Target, a SirA family protein from Bacillota: MEAVVDARGLMCPEPVLLTRRELQRLKKGKVRVIVDAAAARDNVTRLAQHEGWRVSVREEGNTWLLILEKD

Starting design, an 80-residue minibinder: SRRESLERIPEELREIAEEFLEENGYDFGEADFEDGDFMMDFLEYMAKKGKTTEEARKALRKFYGEEMVERLVEVFEIFQ

Structure prediction before any mutation:
Amino acid sequence: MEAVVDARGLMCPEPVLLTRRELQRLKKGKVRVIVDAAAARDNVTRLAQHEGWRVSVREEGNTWLLILEKD
Amino acid sequence: SRRESLERIPEELREIAEEFLEENGYDFGEADFEDGDFMMDFLEYMAKKGKTTEEARKALRKFYGEEMVERLVEVFEIFQ
Repeated sequence: MEAVVDARGLMCPEPVLLTRRELQRLKKGKVRVIVDAAAARDNVTRLAQHEGWRVSVREEGNTWLLILEKD
Repeated sequence: SRRESLERIPEELREIAEEFLEENGYDFGEADFEDGDFMMDFLEYMAKKGKTTEEARKALRKFYGEEMVERLVEVFEIFQ
């Protein structure tokens, strides 16, 4: 199961809440989250790890792509 | 500013904010309740210390409008 969450332009706590909704819906798989603020990057990472998902981060210009994975 | 934000904390909640700062290695100059990273740390700390949803909502109403408070309460409940 895969999903994409585009959270660019959103302020705390919206990136976290959108991401959590998808993690709960999928329960496992891969979720790609796009953010454009360092706080969103850090907070989505914190949420994902709390829910047992692995996080890898890619920086592209002024945006970050977070790849969340859970087996 | 960070100092102004900390001084706006109601007296009844200032103690838990100070405990949070000390336990997590922040000094008082680093407190910024409008910063998303700091805000998330504080929410998680309140949940860890066993604060109720209503206690968290009361604290958050001092700094945020009603719609934002309810969204932050949703985050707080994740960490309860």

The site comprises target loop residues C12 and P13 and two helical stretches, one bearing E14, V16, L17 and R20, the other A39, A40, N43, R46, L47, H50 and E51. The binder meets it with helices 3 and 5. All structures and effects described here are predictions, and none rests on measured binding. Each variant is made from, and compared with, the current lead, initially the starting design.

The I78E mutation in helix 5 reduces predicted binding. I78 rests against target R20 and L47, whereas the glutamate variant cannot be placed reliably. Nonpolar contact may matter more here than a charge complementary to R20.

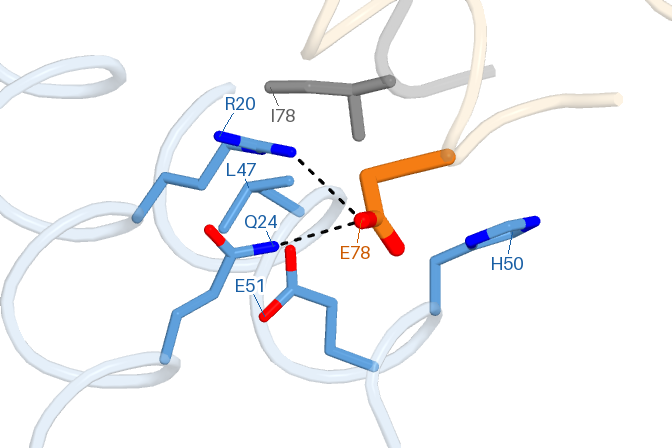
I78E near target R20, L47 and H50, with the old side chain in gray, the new one in orange and target residues in blue. Throughout, dashed lines are the polar contacts of just the one model drawn; the text goes by what most predictions agree on, which may be fewer bonds.

G36L with F79M comes out behind in the prediction. In the lead, the G36 backbone hydrogen-bonds to target N43 and F79 lies against target H50. The variant has no dependable binding mode, and either mutation could be responsible.

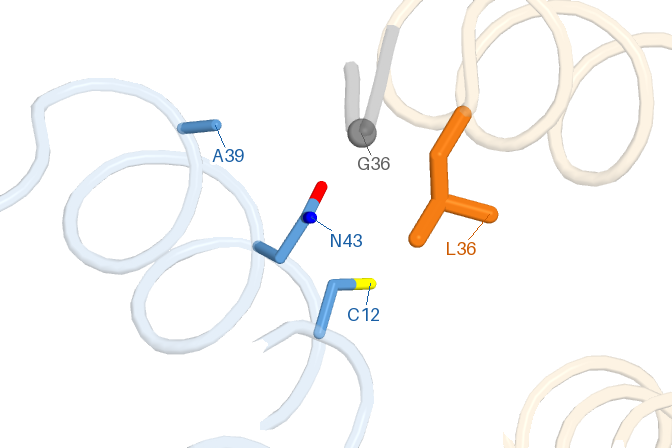
G36L beside target C12, A39 and N43.

With M40H in helix 3, predicted binding is essentially unchanged. Histidine keeps methionine's contact with target N43 and trades V16 for C12. The G36 hydrogen bond and the M39 contact with target C12 disappear, but so does the proximity of binder D37 to the like-charged target D42, so the changes may offset one another.

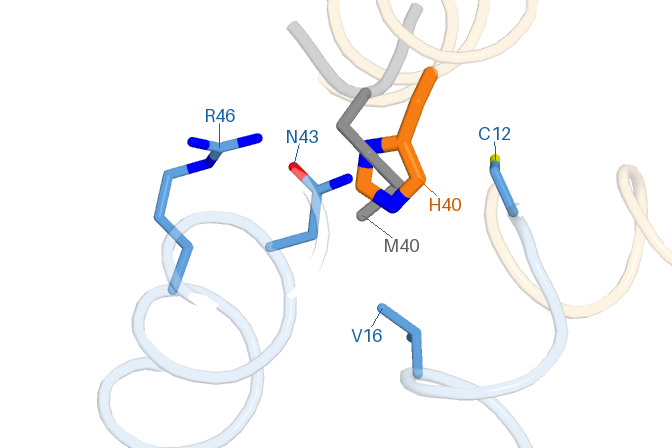
M40H among target C12, V16, N43 and R46.

L72N in helix 5 comes out about level in the prediction. Leucine sits against target P13, which asparagine only grazes, suggesting that this leucine contact is dispensable.

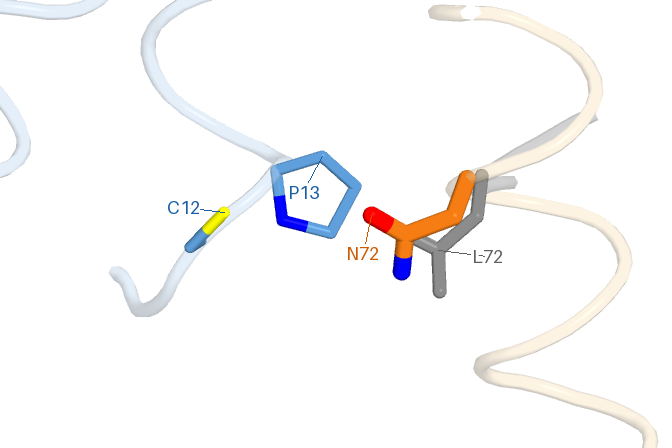
L72N next to target C12 and P13.

Combining L72Y and V75K gives a poorer predicted binder, with no well-defined complex. Both original residues touch target P13, and V75 also meets L17. Lysine plausibly suits this nonpolar patch badly, although its effect cannot be separated from that of tyrosine.

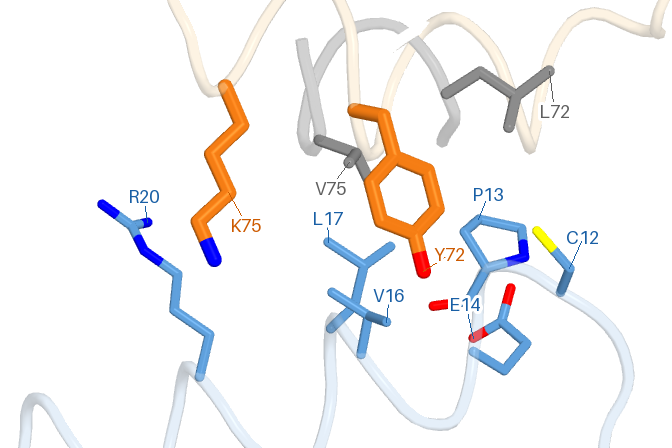
L72Y and V75K, overlaid on the earlier design's pose, near target P13, V16 and L17.

Predicted binding is reduced by D41E together with E74F. In the lead, D41 forms a salt bridge with target R46 and E74 leans on target L17. The variant's placement is uncertain, leaving open whether the longer acid or the new aromatic ring is at fault.

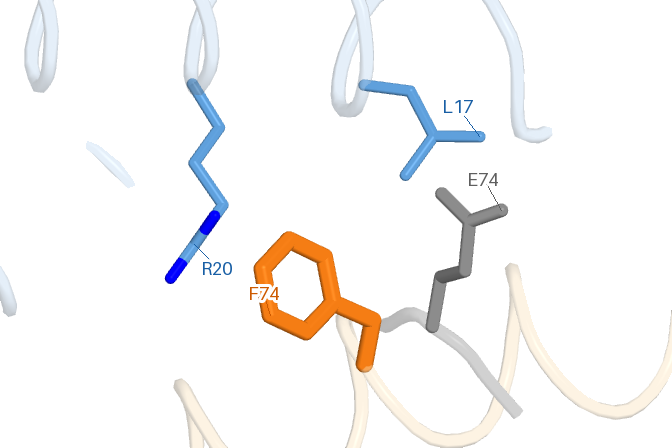
E74F beside target L17 and R20.

I78R comes out behind in the prediction. Isoleucine's packing against target R20 and L47 gives way to an unresolved interface. Because both charges fare poorly at position 78, loss of the hydrophobic side chain is a likelier explanation than repulsion from R20 alone.

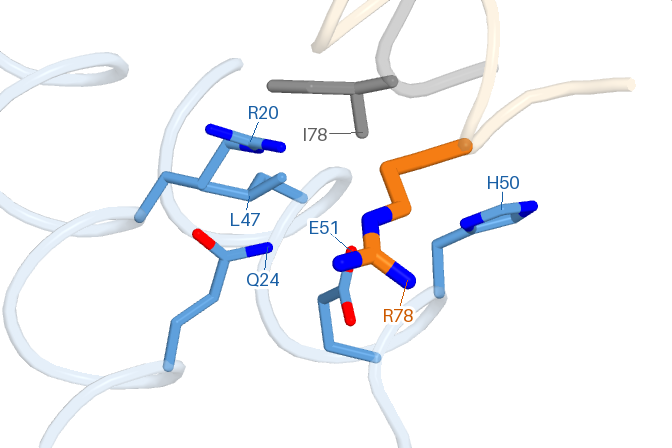
I78R near target R20, L47 and E51.

R71M in helix 5 leaves predicted binding about the same. Methionine still touches target L17 but gives up arginine's contact with P13 and its salt bridge to E14. That ion pair therefore seems to contribute little net benefit.

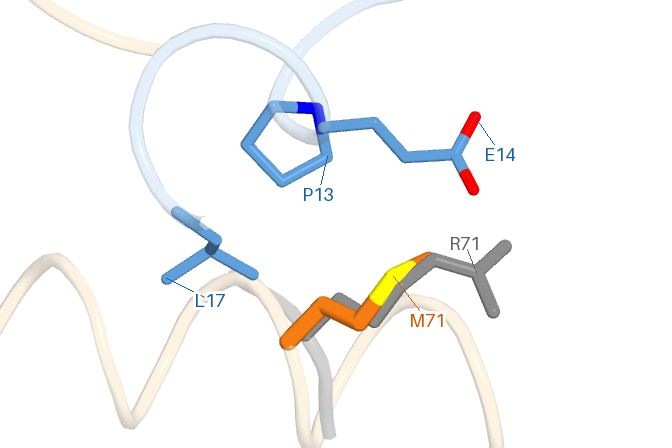
R71M with target P13, E14 and L17.

The L72E variant is a poorer predicted binder and has no reliable docked arrangement. Since neutral asparagine is tolerated in place of leucine, the likely cost is a negative charge, which is expensive to remove from water, beside the nonpolar ring of target P13.

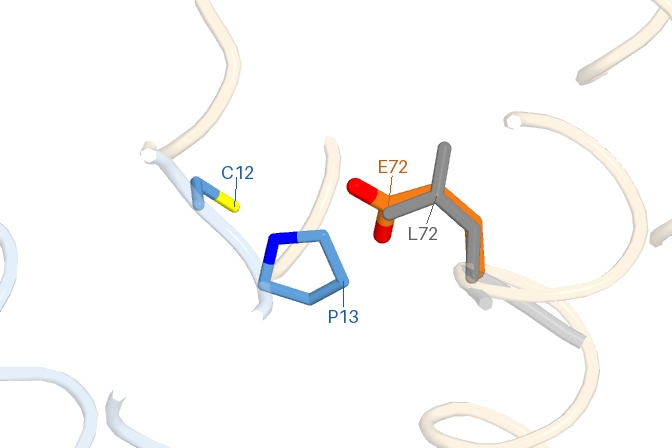
L72E next to target C12 and P13.

M40E improves predicted binding and becomes the current lead. Where methionine contacts target V16 and N43, glutamate contacts C12 and N43 and hydrogen-bonds to the latter, whose amide is a natural partner for a carboxylate. Binder F79 also reaches target L47. The contacts lost elsewhere match those lost with M40H, which points to the new interactions as the source of the gain.

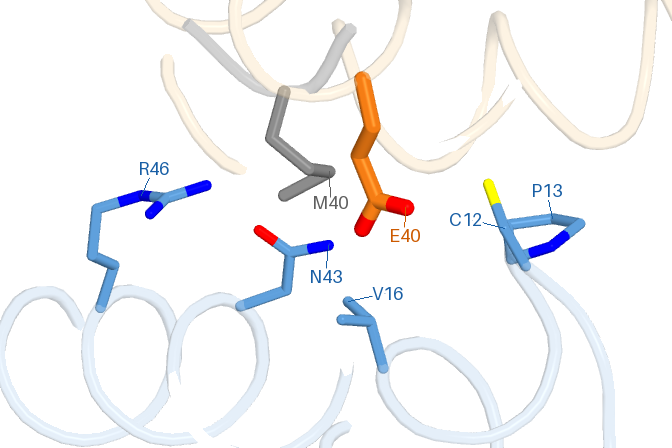
M40E among target C12, V16 and N43.

With E40F and E77K, predicted binding is greatly reduced. Phenylalanine cannot reproduce the hydrogen bond from E40 to target N43, and no convincing complex emerges. E77 has no persistent target contact, so the bulky ring at position 40 is the more obvious suspect, though it is not tested alone.

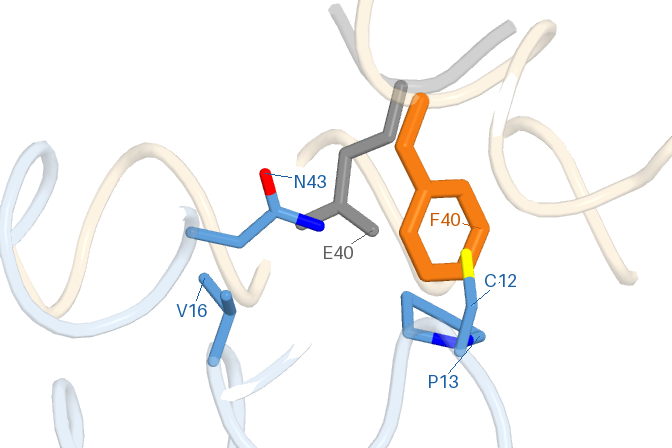
E40F, overlaid on the earlier design's pose, near target C12, P13, V16 and N43.

D41N with L72F comes out far ahead in the prediction, and both join M40E in the current lead. F72 covers target C12 as well as P13, and binder D37 gains contact with C12. Meanwhile N41 only brushes target R46, giving up the salt bridge, and E40 loses its hydrogen bond to target N43. Broader packing of an aromatic ring against the cysteine and proline could outweigh these losses, but the gain belongs to the pair.

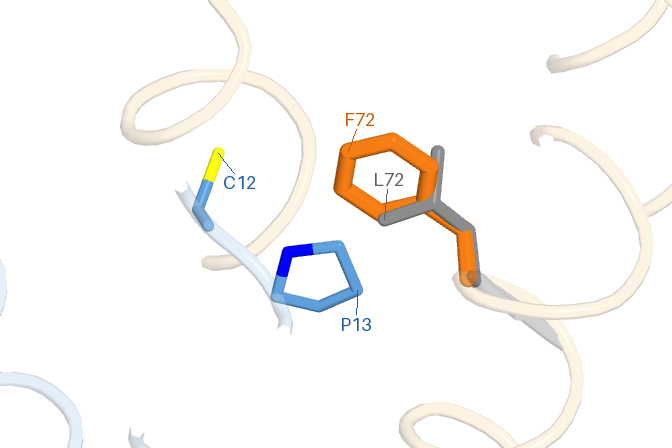
L72F next to target C12 and P13.

V75W makes a much poorer predicted binder. Valine fits against target P13 and L17, while the tryptophan variant finds no settled position. The indole is probably too large for this spot, despite being hydrophobic.

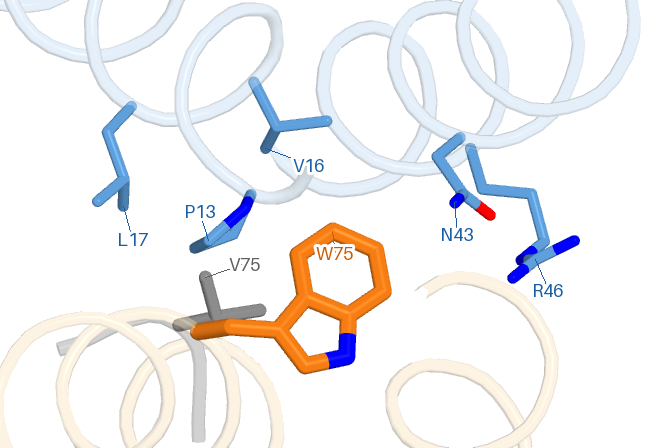
V75W among target P13, V16 and L17.

Y26L with M68Q improves predicted binding, and both are carried into the current lead. In helix 5, M68 by now only skims target C12 and P13, whereas glutamine hydrogen-bonds to the C12 backbone. Binder N41 also settles against target R46. Loop position 26 makes no lasting target contact as either residue, so the amide's bond to the target loop is the more direct, though unproven, explanation.

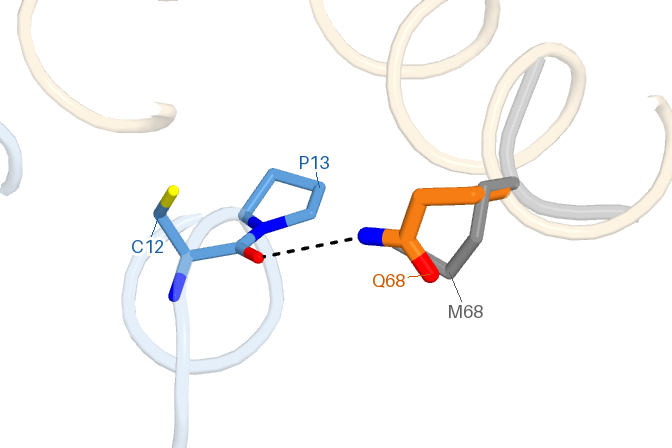
M68Q beside target C12 and P13.

E44V in helix 3 falls far behind in the prediction. In the current lead, E44 forms a salt bridge with target R46, while valine scarcely reaches R46 or N43. Binder E40 and N41 replace D37 as hydrogen-bond partners of target N43, and the packing of N41 against R46 and of F79 against H50 is lost. Both the missing charge and this rearrangement may contribute in this background.

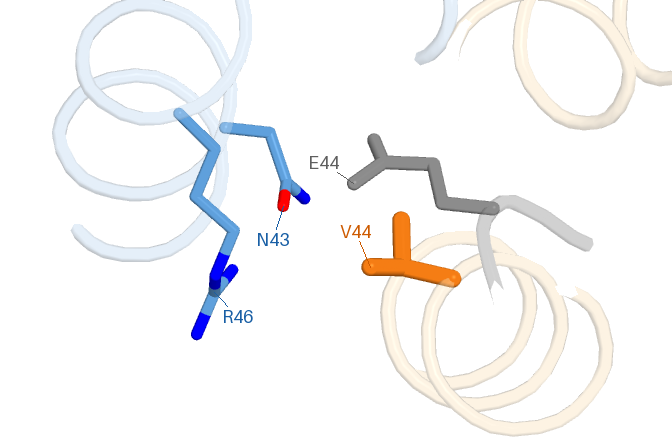
E44V near target N43 and R46.

Predicted binding is effectively unchanged by G36P in helix 3, and the lead is retained. Proline presses against target C12, which glycine hardly touches. Any benefit may be cancelled as binder R71 approaches the like-charged target R21 and N41 loses its packing against R46.

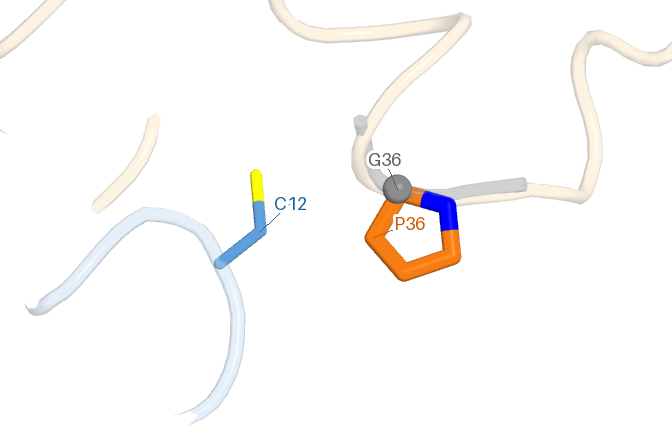
G36P beside target C12.

K48R in helix 3 with R57E in helix 4 sharply reduces predicted binding. Neither position engages the target consistently, before or after mutation. The hydrogen bond to target N43 passes from D37 to E40, and some packing against target P13 and R46 is lost, but these shifts do not clearly explain so large a drop.

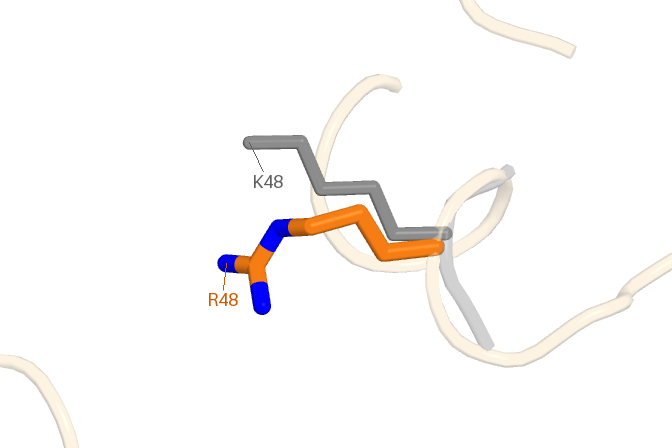
K48R, with the old binder overlaid on the new pose and no target residue close enough to be drawn.

E44R yields a far poorer predicted binder, whose position on the target is unresolved. The mutation replaces the acidic partner of target R46 with another positive charge, presumably turning attraction into repulsion.

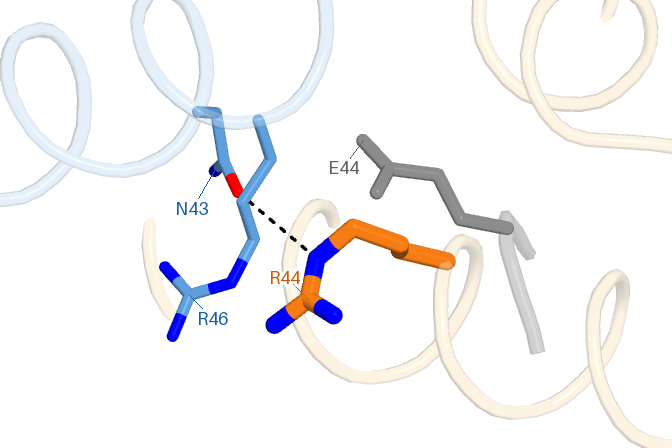
E44R near target N43 and R46.

G36P with E44V comes out about even with the current lead in the prediction and is not adopted. Proline now lies against target M11, while valine again forfeits the salt bridge to target R46. Since E44V alone is strongly detrimental, G36P appears to compensate, perhaps through the M11 contact. The need for E44 thus depends on context.

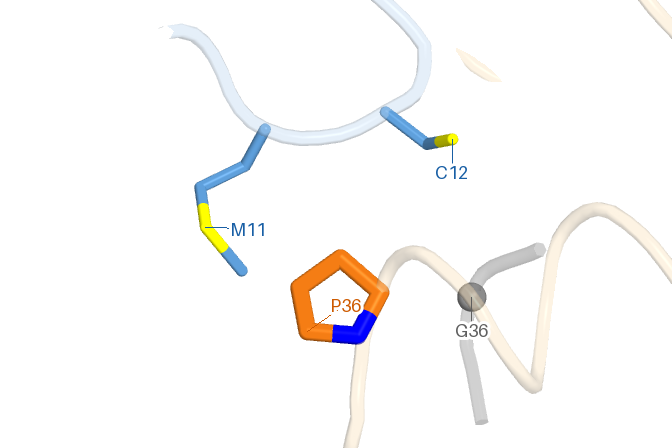
G36P beside target M11 and C12.

The best design overall carries Y26L, M40E, D41N, M68Q and L72F. It is a far better predicted binder than the starting design, with a confidently modelled interface.

Final sequence: SRRESLERIPEELREIAEEFLEENGLDFGEADFEDGDFMENFLEYMAKKGKTTEEARKALRKFYGEEQVERFVEVFEIFQ

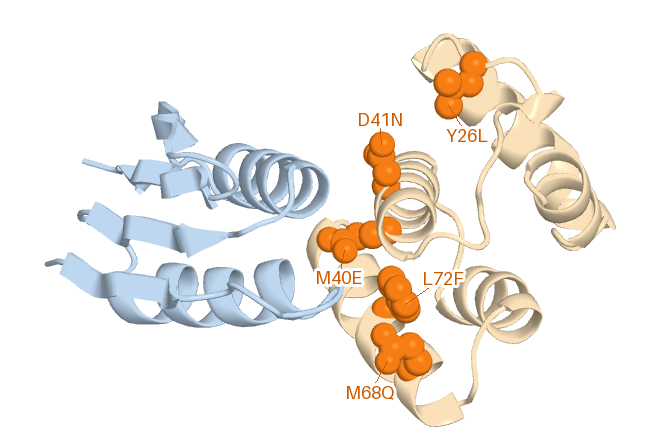
The whole final complex, with the target in pale blue, the binder in pale orange and side chains that differ from the start as orange spheres.

Against this target, the predictions favor a nonpolar face on binder helix 5 and a polar, largely acidic face on helix 3. On helix 5, aromatic F72 covers target C12 and P13, compact V75 fits against P13, V16 and L17, I78 meets R20, and F79 lies on R46, L47 and H50. The Q68 amide adds a hydrogen bond to the target's C12 backbone, while R71 and E74 flank L17, with the R71 salt bridge apparently optional. On helix 3, D37 hydrogen-bonds to target N43, E40 contacts P13, V16 and N43, and neutral N41 and acidic E44 engage R46. Support for N41, Q68 and F72 comes only from paired mutations.

The predictions disfavor either charge at binder position 78, an acid at 72, a very bulky residue at 75 and a positive charge at 44. Valine at 44 is tolerated only alongside proline at 36. Even positions without steady target contact call for caution, as the paired mutations at 48 and 57 show.